An isoleucine at the end of a helix, between a run of basic side chains and a largely hydrophobic loop, marks this site on bacterial small ribosomal subunit protein bS18. The binder is an antibody Fv. Nothing here has been assayed: the structures and the effects on binding are all computed.

Target: MTTANTNETAAAAAAKNRRNKKKKRVCAFCADNIDRIDYKDVARLRKYITERGKILPRRITGNCARHQRQLTKAIKRARQIALLPYTVE

Starting design: VH: QVQLVQSGAEVKKPGSSVKVSCKASGGNFRGFAIHWVRQAPGQGLEWMGIIAIITDNAYYNQRFKGRVTITADESTSTAYMELSSLRSEDTAVYYCARLDVNNKEGLFIDVWGQGTLVTVSS VL: DIVMTQTPLSLSVTPGQPASISCRSSQSLVNDDGNNQLHWYLQKPGQSPQLLIYEASNRFSGVPDRFSGSGSGTDFTLKISRVEAEDVGVYYCMQQLQLPYTFGQGTKLEIK

Computed backbone of the complex, before any changes:
Amino acid sequence: MTTANTNETAAAAAAKNRRNKKKKRVCAFCADNIDRIDYKDVARLRKYITERGKILPRRITGNCARHQRQLTKAIKRARQIALLPYTVE
Amino acid sequence: QVQLVQSGAEVKKPGSSVKVSCKASGGNFRGFAIHWVRQAPGQGLEWMGIIAIITDNAYYNQRFKGRVTITADESTSTAYMELSSLRSEDTAVYYCARLDVNNKEGLFIDVWGQGTLVTVSS
Amino acid sequence: DIVMTQTPLSLSVTPGQPASISCRSSQSLVNDDGNNQLHWYLQKPGQSPQLLIYEASNRFSGVPDRFSGSGSGTDFTLKISRVEAEDVGVYYCMQQLQLPYTFGQGTKLEIK
């Protein structure tokens, strides 16, 4: 009983972790093991701006807070040197 | 090691256009952003615009409102600035200047062309 | 547009004396990384501008250590600890925080 109860609790915790993982949108940068976002990676950054150049908000991107901050900084830096478009008002 | 060589001096009449070339040698031209900066006689520096070679995106100082066009030809490693509807106040030395997007130290202009004098006179 | 104001506009210095040039911006030049987007250029007589200091305080390669930059936000200073004859020219600060990029009016350095 003690061993079965311990195994059942661990299995229940593992199942819950699997369901929580599936419910959460995985940050694409975390999934790719990207520690620092490269502002020169135009093809990747372009996925996170609209055709008018606005940076997509986190609720749309699904990125973690850390990578979303890096992404915003990378996009703004790329704009400064014309690698990416500025927002069209 | 990188050099920017600009086209020669030009004398133009009001209302015409000028196109200044800026040929890069050395380095990786695709990794450049090319600024254009002008300097009227006895005056300071005025930023005109920038083009990133890899994206072909150009951005302009609105002060020139549609009179300036910046382009690049990757096959010849050459950037161009064309200024239309010339006026006497456009008489200036026009510089191209390079920013290397891969510079580990940061993003800044570190190489300038020799300048091109454009004189607009009636 | 970000306005860049340099003082003085002209400076006459005896060789060996220090020189100091101020640059003030109409708004903060600190970017999201905490770096000042402020660069200093020297234009010697008859020459194209050349980079001296990038991001307010970093000396560019080959620039003598008598040149130093300081300041943050809206107030920046370029100092030359001992002016030499080769330092003659016009000094410009430039902001690279937002379009359109802008320069200060220039400070002409002359030798007495």
């Amino acid at each position: 009983m003690t061993t079965a109860n311990t195994n059942e609790t661990a299995a229940a915790a593992a199942a819950k972790n699997r369901r929580n993982k599936k419910k959460k949108r995985v940050c694409a940068f975390c999934a790719d093991n990207i520690d620092r976002i490269d502002y020169k990676d135009v093809a990747r950054l372009r996925k996170y701006i609209t055709e008018r150049g606005k940076i997509l908000p986190r609720r749309i991107t699904g990125n973690c807070a850390r990578h979303q901050r890096q992404l915003t900084k990378a996009i703004k830096r790329a704009r400064q040197i014309a690698l990416l478009p500025y927002t069209v008002e | 090691q990188v050099q920017l060589v600009q086209s020669g001096a030009e004398v133009k009449k009001p209302g015409s256009s000028v196109k200044v070339s800026c040929k890069a040698s050395g380095g990786n031209f695709r990794g450049f952003a090319i600024h254009w900066v002008r300097q009227a006689p006895g005056q300071g520096l005025e930023w005109m615009g920038i083009i990133a070679i890899i994206t072909d995106n150009a951005y302009y100082n609105q002060r020139f409102k549609g009179r300036v066009t910046i382009t690049a030809d990757e096959s010849t490693s050459t950037a161009y600035m064309e200024l239309s509807s010339l006026r006497s106040e456009d008489t200036a030395v026009y510089y191209c200047a390079r920013l290397d997007v891969n510079n580990k130290e940061g993003l800044f202009i570190d190489v300038w062309g020799q300048g091109t004098l454009v004189t607009v006179s009636s | 547009d970000i306005v860049m104001t340099q003082t003085p506009l002209s400076l006459s210095v005896t060789p060996g004396q220090p020189a100091s040039i101020s640059c003030r911006s109409s708004q903060s030049l600190v970017n999201d990384d905490g770096n000042n987007q402020l660069h200093w250029y020297l234009q010697k007589p008859g020459q194209s501008p050349q980079l001296l200091i990038y991001e307010a305080s970093n000396r560019f390669s080959g620039v003598p250590d008598r040149f130093s930059g300081s300041g943050s936000g809206t107030d920046f200073t370029l100092k030359i600890s001992r002016v030499e004859a080769e330092d003659v020219g016009v000094y410009y600060c430039m902001q690279q925080l937002q379009l359109p990029y802008t320069f200060g009016q220039g400070t002409k350095l002359e030798i007495k």

Numbering is sequential along each chain, not by an antibody scheme. Each step modifies the best design so far, the incumbent.

## Step 1: Light-chain Leu97

Is light-chain p.Leu97Val an improvement or a regression in binding?

Prediction: Neither; it performs on par. In CDR-L3, the leucine's backbone hydrogen-bonds to target Gln80, while valine makes no steady contact. That bond appears dispensable, and the starting design stays.

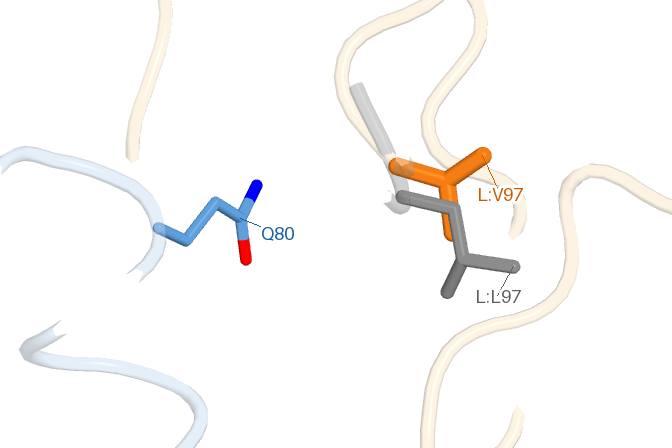
Light-chain p.Leu97Val beside target Gln80, with the old side chain gray, the new one orange and the target blue. Throughout, dashed lines are the polar contacts of just the one model drawn; the text follows the consensus of the predictions, so the two can differ.

## Step 2: Heavy-chain Asn102

Following heavy-chain p.Asn102Asp, how does binding compare with the incumbent's?

Prediction: It is worse. This CDR-H3 asparagine rests against target Lys40. An acid might seem a natural partner, but the variant has no reliable modelled pose, so the cause is unclear.

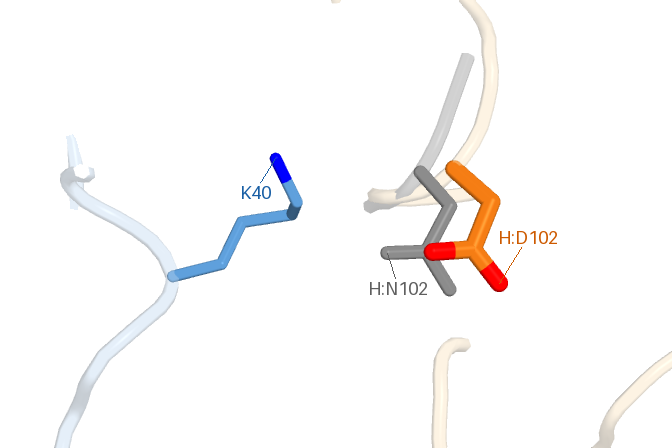
Heavy-chain p.Asn102Asp near target Lys40, laid onto the earlier design's pose.

## Step 3: Light-chain Leu99

If we swap in light-chain p.Leu99Phe, does the binder hold on any differently?

Prediction: Yes, it holds on better. Leucine in CDR-L3 touches target Tyr86; phenylalanine also reaches Gln80, suggesting that its broad ring covers this surface more fully. Hydrogen bonds to the target loop also rearrange. The substitution is carried forward.

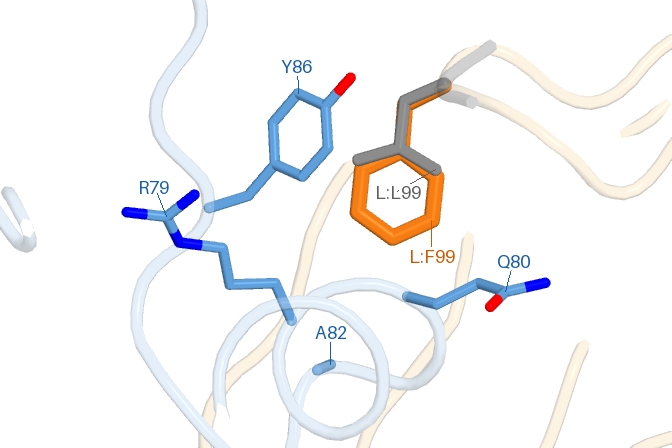
Light-chain p.Leu99Phe with target Gln80 and Tyr86.

## Step 4: Heavy-chain Thr55

Would heavy-chain p.Thr55Phe tighten or loosen the grip?

Prediction: Loosen it greatly. This CDR-H2 threonine nestles against target Val42 and Leu83 and hydrogen-bonds to the backbone of Ala82 and Leu83. Phenylalanine lacks the hydroxyl and may be too bulky, though its placement is uncertain.

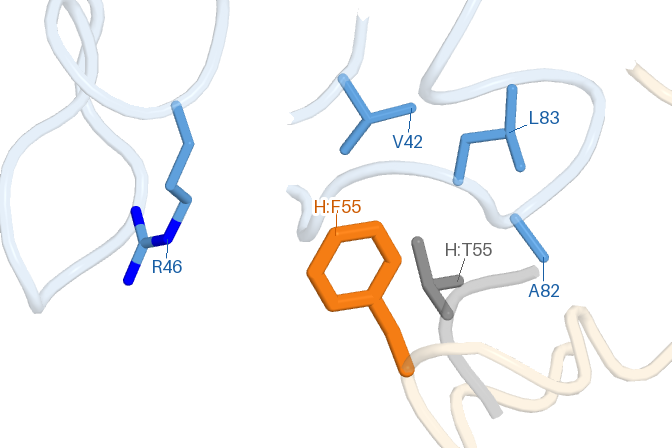
Heavy-chain p.Thr55Phe with target Val42, Ala82 and Leu83.

## Step 5: Heavy-chain Leu99

If built, would heavy-chain p.Leu99Thr beat the incumbent at binding?

Prediction: Most likely, and by a wide margin. Both CDR-H3 residues touch target Ile81, but with threonine, heavy-chain Ala33 meets it too. The smaller side chain may let Ile81 settle deeper. This variant becomes the incumbent.

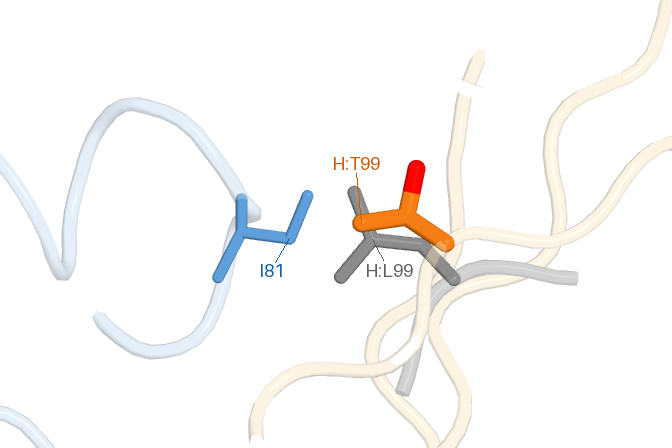
Heavy-chain p.Leu99Thr with target Ile81.

## Step 6: Heavy-chain Leu107

For binding, is heavy-chain p.Leu107Tyr an advance or a setback?

Prediction: A large setback. The CDR-H3 leucine lies against target Tyr39, Arg77 and Ile81. A long, rigid tyrosine may not fit among them, but no trustworthy pose confirms this.

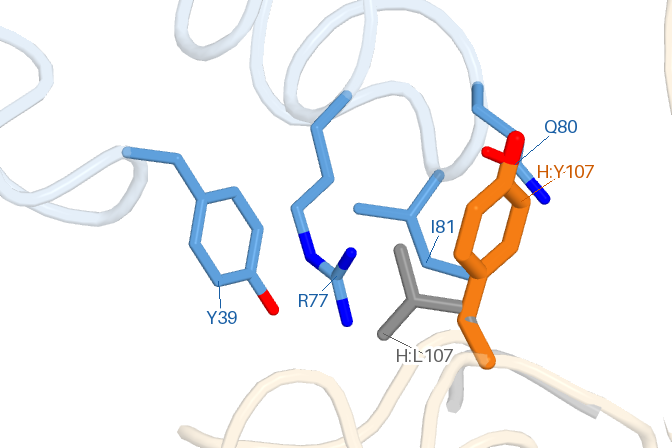
Heavy-chain p.Leu107Tyr near target Tyr39, Arg77 and Ile81, laid onto the earlier design's pose.

## Step 7: Light-chain Phe99

How does the binder fare after light-chain p.Phe99Pro?

Prediction: It binds comparably. Proline still touches target Tyr86 but gives up a backbone hydrogen bond to it, along with the Gln80 contact. New contacts from heavy-chain Tyr59 to target Arg79 and Ala82 may compensate. Phenylalanine stays.

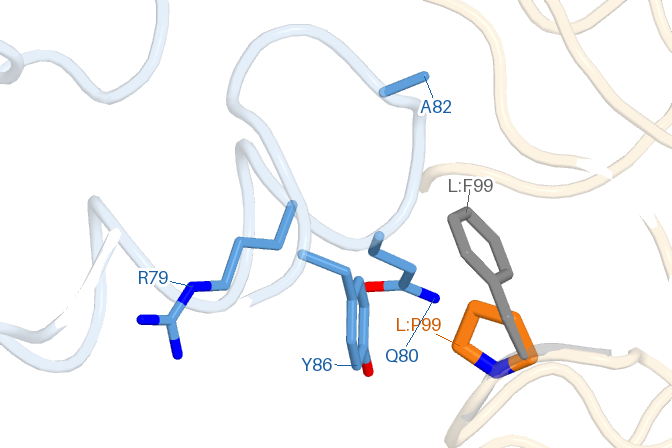
Light-chain p.Phe99Pro with target Gln80 and Tyr86.

## Step 8: Heavy-chain Ile54 and light-chain Gln96

Does heavy-chain p.Ile54Leu + light-chain p.Gln96Gly change the hold on the target?

Prediction: Yes, it improves. The CDR-H2 leucine keeps isoleucine's contact with target Leu83, and the CDR-L3 glycine keeps the backbone hydrogen bond to target Gln80. Heavy-chain Ile50 now reaches target Ala82, and light-chain Phe99 reaches target Ile81 and Ala82, suggesting a closer fit. Neither substitution can be credited alone; both are carried forward.

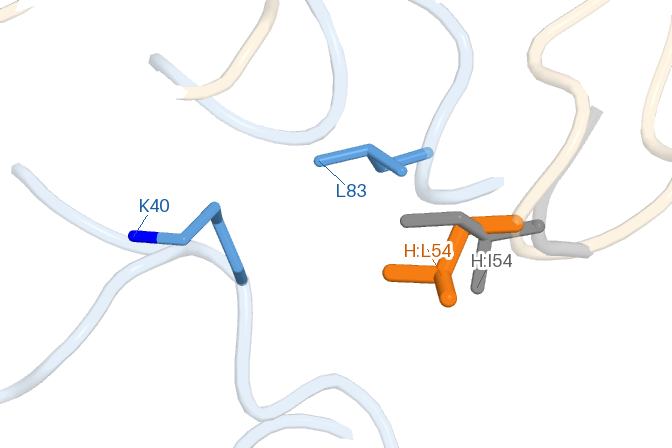
Heavy-chain p.Ile54Leu with target Lys40 and Leu83.

## Step 9: Heavy-chain Val101

Would the grip be tighter or looser with heavy-chain p.Val101Ile?

Prediction: Neither, likely. Both CDR-H3 residues hydrogen-bond through their backbone to target Tyr39 and touch Lys40 and Ile81. Isoleucine also extends to target Leu83, without evident benefit, so valine stays.

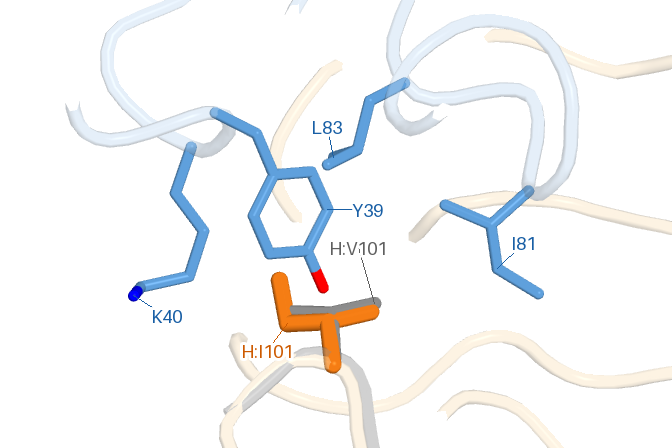
Heavy-chain p.Val101Ile with target Tyr39, Lys40, Ile81 and Leu83.

## Step 10: Light-chain Phe99

Would a design carrying light-chain p.Phe99Ile outdo the incumbent?

Prediction: Probably not; it would fall short. Phenylalanine spans target Gln80, Ile81, Ala82 and Tyr86. Isoleucine retains only Tyr86, and an added backbone hydrogen bond there apparently cannot replace the ring's reach.

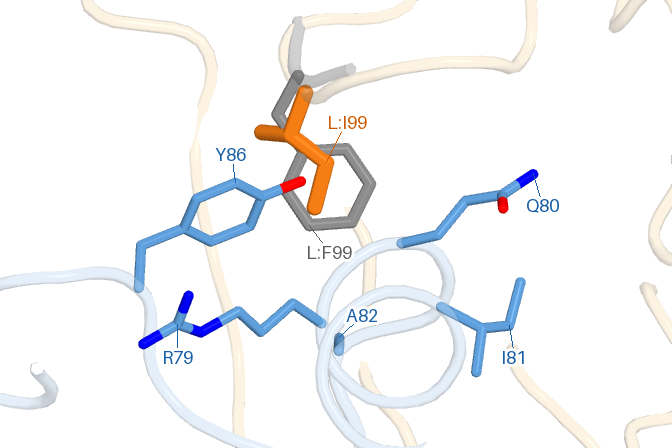
Light-chain p.Phe99Ile with target Gln80, Ile81, Ala82 and Tyr86.

## Step 11: Light-chain Asp33 and Leu97

Is light-chain p.Asp33Leu + p.Leu97Tyr an improvement or a regression?

Prediction: A regression. In CDR-L1, leucine trades aspartate's salt bridge with target Lys73 for simple packing. Light-chain position 97 only grazes target Gln80 either way. The lost charge pairing is a plausible cause, though the substitutions are not separated.

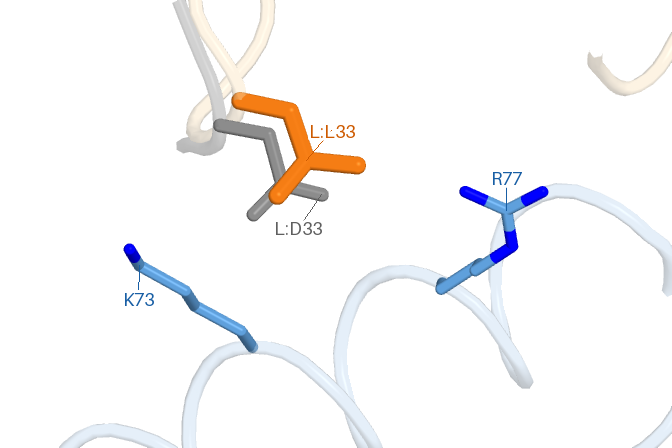
Light-chain p.Asp33Leu with target Lys73 and Arg77.

## Step 12: Light-chain Phe99

Following light-chain p.Phe99Thr, how does the binder compare?

Prediction: It binds worse. Threonine merely brushes target Gln80 and Tyr86 and loses Ile81 and Ala82. It seems too short to cover the patch beneath the ring.

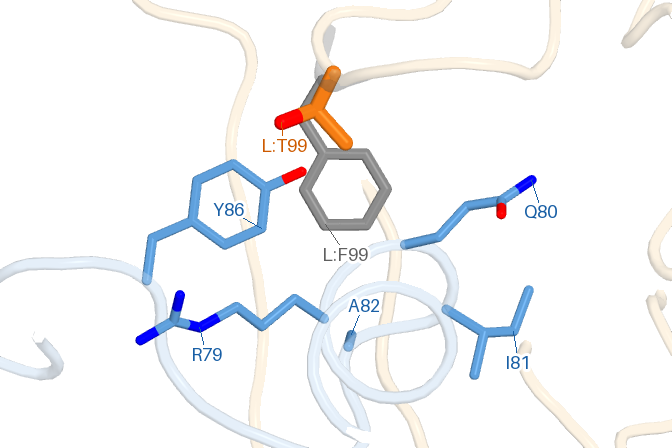
Light-chain p.Phe99Thr with target Gln80, Ile81, Ala82 and Tyr86.

## Step 13: Light-chain Gly96

With light-chain p.Gly96Lys swapped in, is the hold any different?

Prediction: Yes, it is much weaker. Glycine's backbone hydrogen bond to target Gln80 gives way to a glancing contact, the pose shifts, and light-chain Gln37 loses its own bond to that residue. A long, positive side chain may be hard to accommodate beside this basic helix.

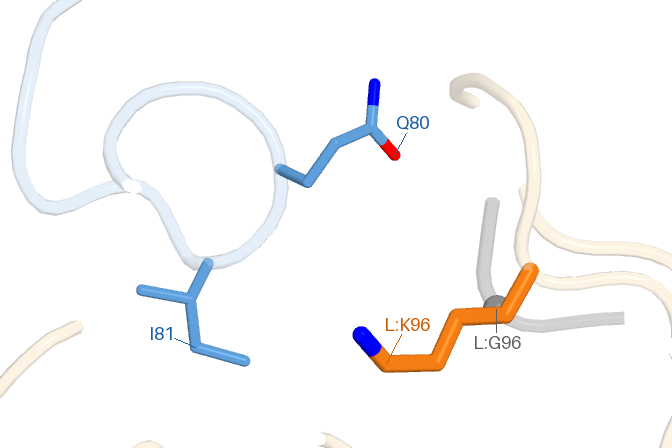
Light-chain p.Gly96Lys with target Gln80 and Ile81.

## Step 14: Heavy-chain Leu107

Does heavy-chain p.Leu107Trp tighten or loosen the grip?

Prediction: It loosens it sharply. Tryptophan keeps leucine's contacts with target Arg77 and Ile81 and adds Tyr39, but light-chain Asp32 loses its salt bridge to target Lys76. Together with the tyrosine result, this suggests that large rings here disturb the surrounding fit.

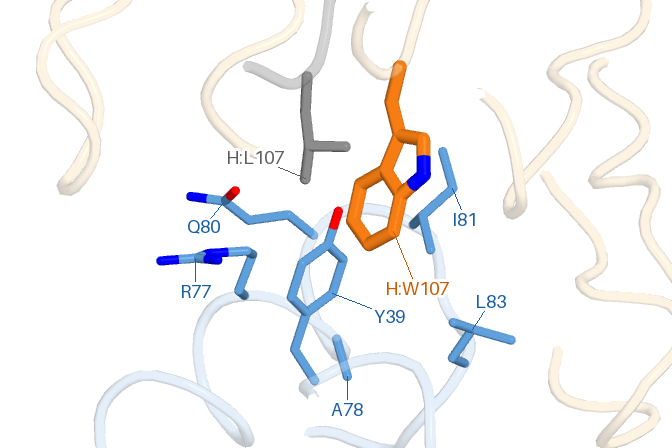
Heavy-chain p.Leu107Trp with target Tyr39, Arg77 and Ile81.

## Step 15: Light-chain Asp33

If built, would light-chain p.Asp33Glu bind better than the incumbent?

Prediction: Probably not; they would be even. The longer acid still touches target Lys73, but the salt bridge moves from there to Arg77. Either pairing seems to serve, and aspartate stays.

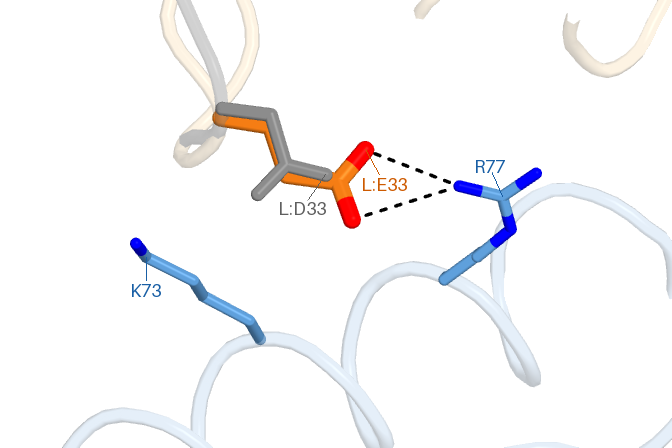
Light-chain p.Asp33Glu with target Lys73 and Arg77.

## Step 16: Heavy-chain Asn102

On the present incumbent, is heavy-chain p.Asn102Asp a gain or a loss?

Prediction: Neither. Aspartate keeps the contact with target Lys40 and adds a salt bridge, perhaps offset by the cost of shedding water. The contrast with step 2 suggests that background matters. Asparagine stays.

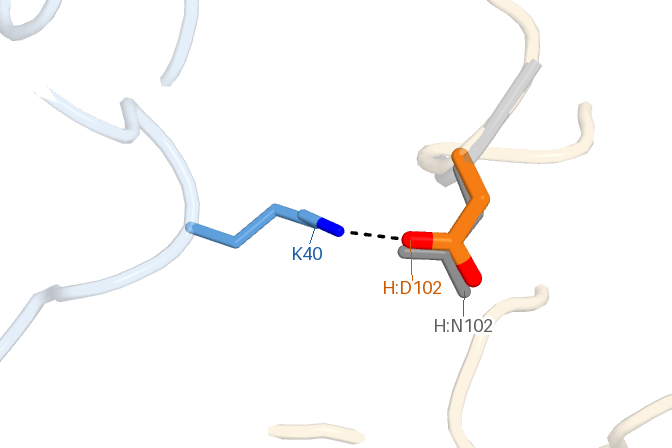
Heavy-chain p.Asn102Asp with target Lys40.

## Step 17: Heavy-chain Ala58 and light-chain Phe99

How does binding compare after heavy-chain p.Ala58Thr + light-chain p.Phe99Leu?

Prediction: It is about the same. Neither residue at the CDR-H2 position steadily touches the target. Leucine loses target Gln80 and Ile81 but touches Ala82 and makes a backbone hydrogen bond to Tyr86. The contacts leave unexplained why leucine keeps pace here, unlike in step 3. Neither substitution is kept.

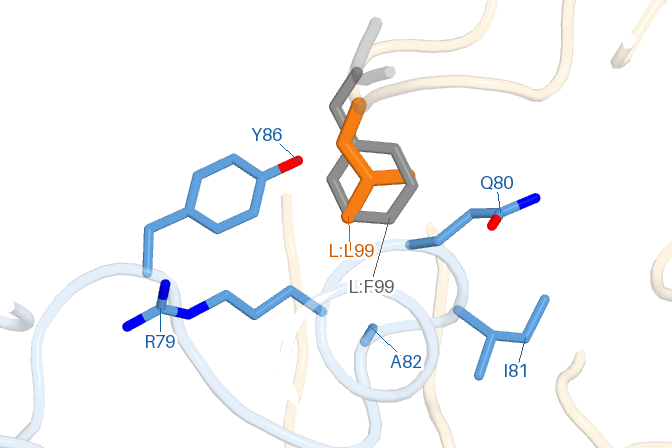
Light-chain p.Phe99Leu with target Gln80, Ile81, Ala82 and Tyr86.

## Step 18: Heavy-chain Asn102

If we introduce heavy-chain p.Asn102Ile, does the hold change?

Prediction: Yes, it weakens greatly. Isoleucine still touches target Lys40, but heavy-chain Ile50 loses target Ala82, and heavy-chain Asn57 loses its hydrogen bond to target Leu84. A branched, nonpolar residue may alter how CDR-H3 seats the binder.

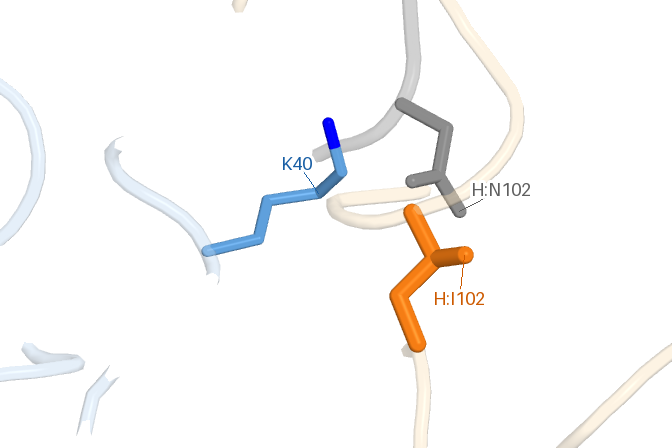
Heavy-chain p.Asn102Ile with target Lys40.

## What this target wants

The best design comes from step 8 and is predicted to bind far better than the start. It carries heavy-chain p.Ile54Leu + p.Leu99Thr and light-chain p.Gln96Gly + p.Leu99Phe.

Final design: VH: QVQLVQSGAEVKKPGSSVKVSCKASGGNFRGFAIHWVRQAPGQGLEWMGIIAILTDNAYYNQRFKGRVTITADESTSTAYMELSSLRSEDTAVYYCARTDVNNKEGLFIDVWGQGTLVTVSS VL: DIVMTQTPLSLSVTPGQPASISCRSSQSLVNDDGNNQLHWYLQKPGQSPQLLIYEASNRFSGVPDRFSGSGSGTDFTLKISRVEAEDVGVYYCMQGLQFPYTFGQGTKLEIK

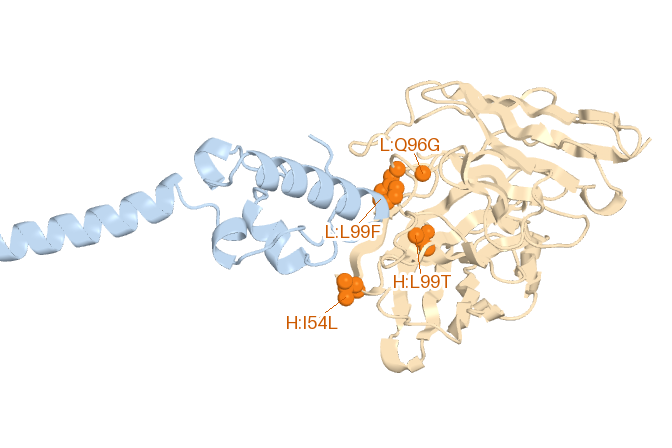
The final complex, with the target pale blue, the binder pale orange and side chains that differ from the start as orange spheres.

The predictions favor modestly sized heavy-chain residues around target Ile81: threonine at 99, valine or isoleucine at 101, and leucine at 107. Along the target loop from Ala82 to Tyr86, they favor small, hydrogen-bonding heavy-chain Thr55 and broad light-chain Phe99, although proline and leucine each match that ring in one setting.

At the polar edges, they favor light-chain Gly96 (tested alongside heavy-chain Leu54) facing target Gln80, light-chain acids at 32 and 33 facing the basic helix, and polar heavy-chain Asn102 beside target Lys40. They argue against aromatic bulk at heavy-chain 55 and 107, isoleucine at heavy-chain 102, lysine at light-chain 96, and isoleucine or threonine at light-chain 99.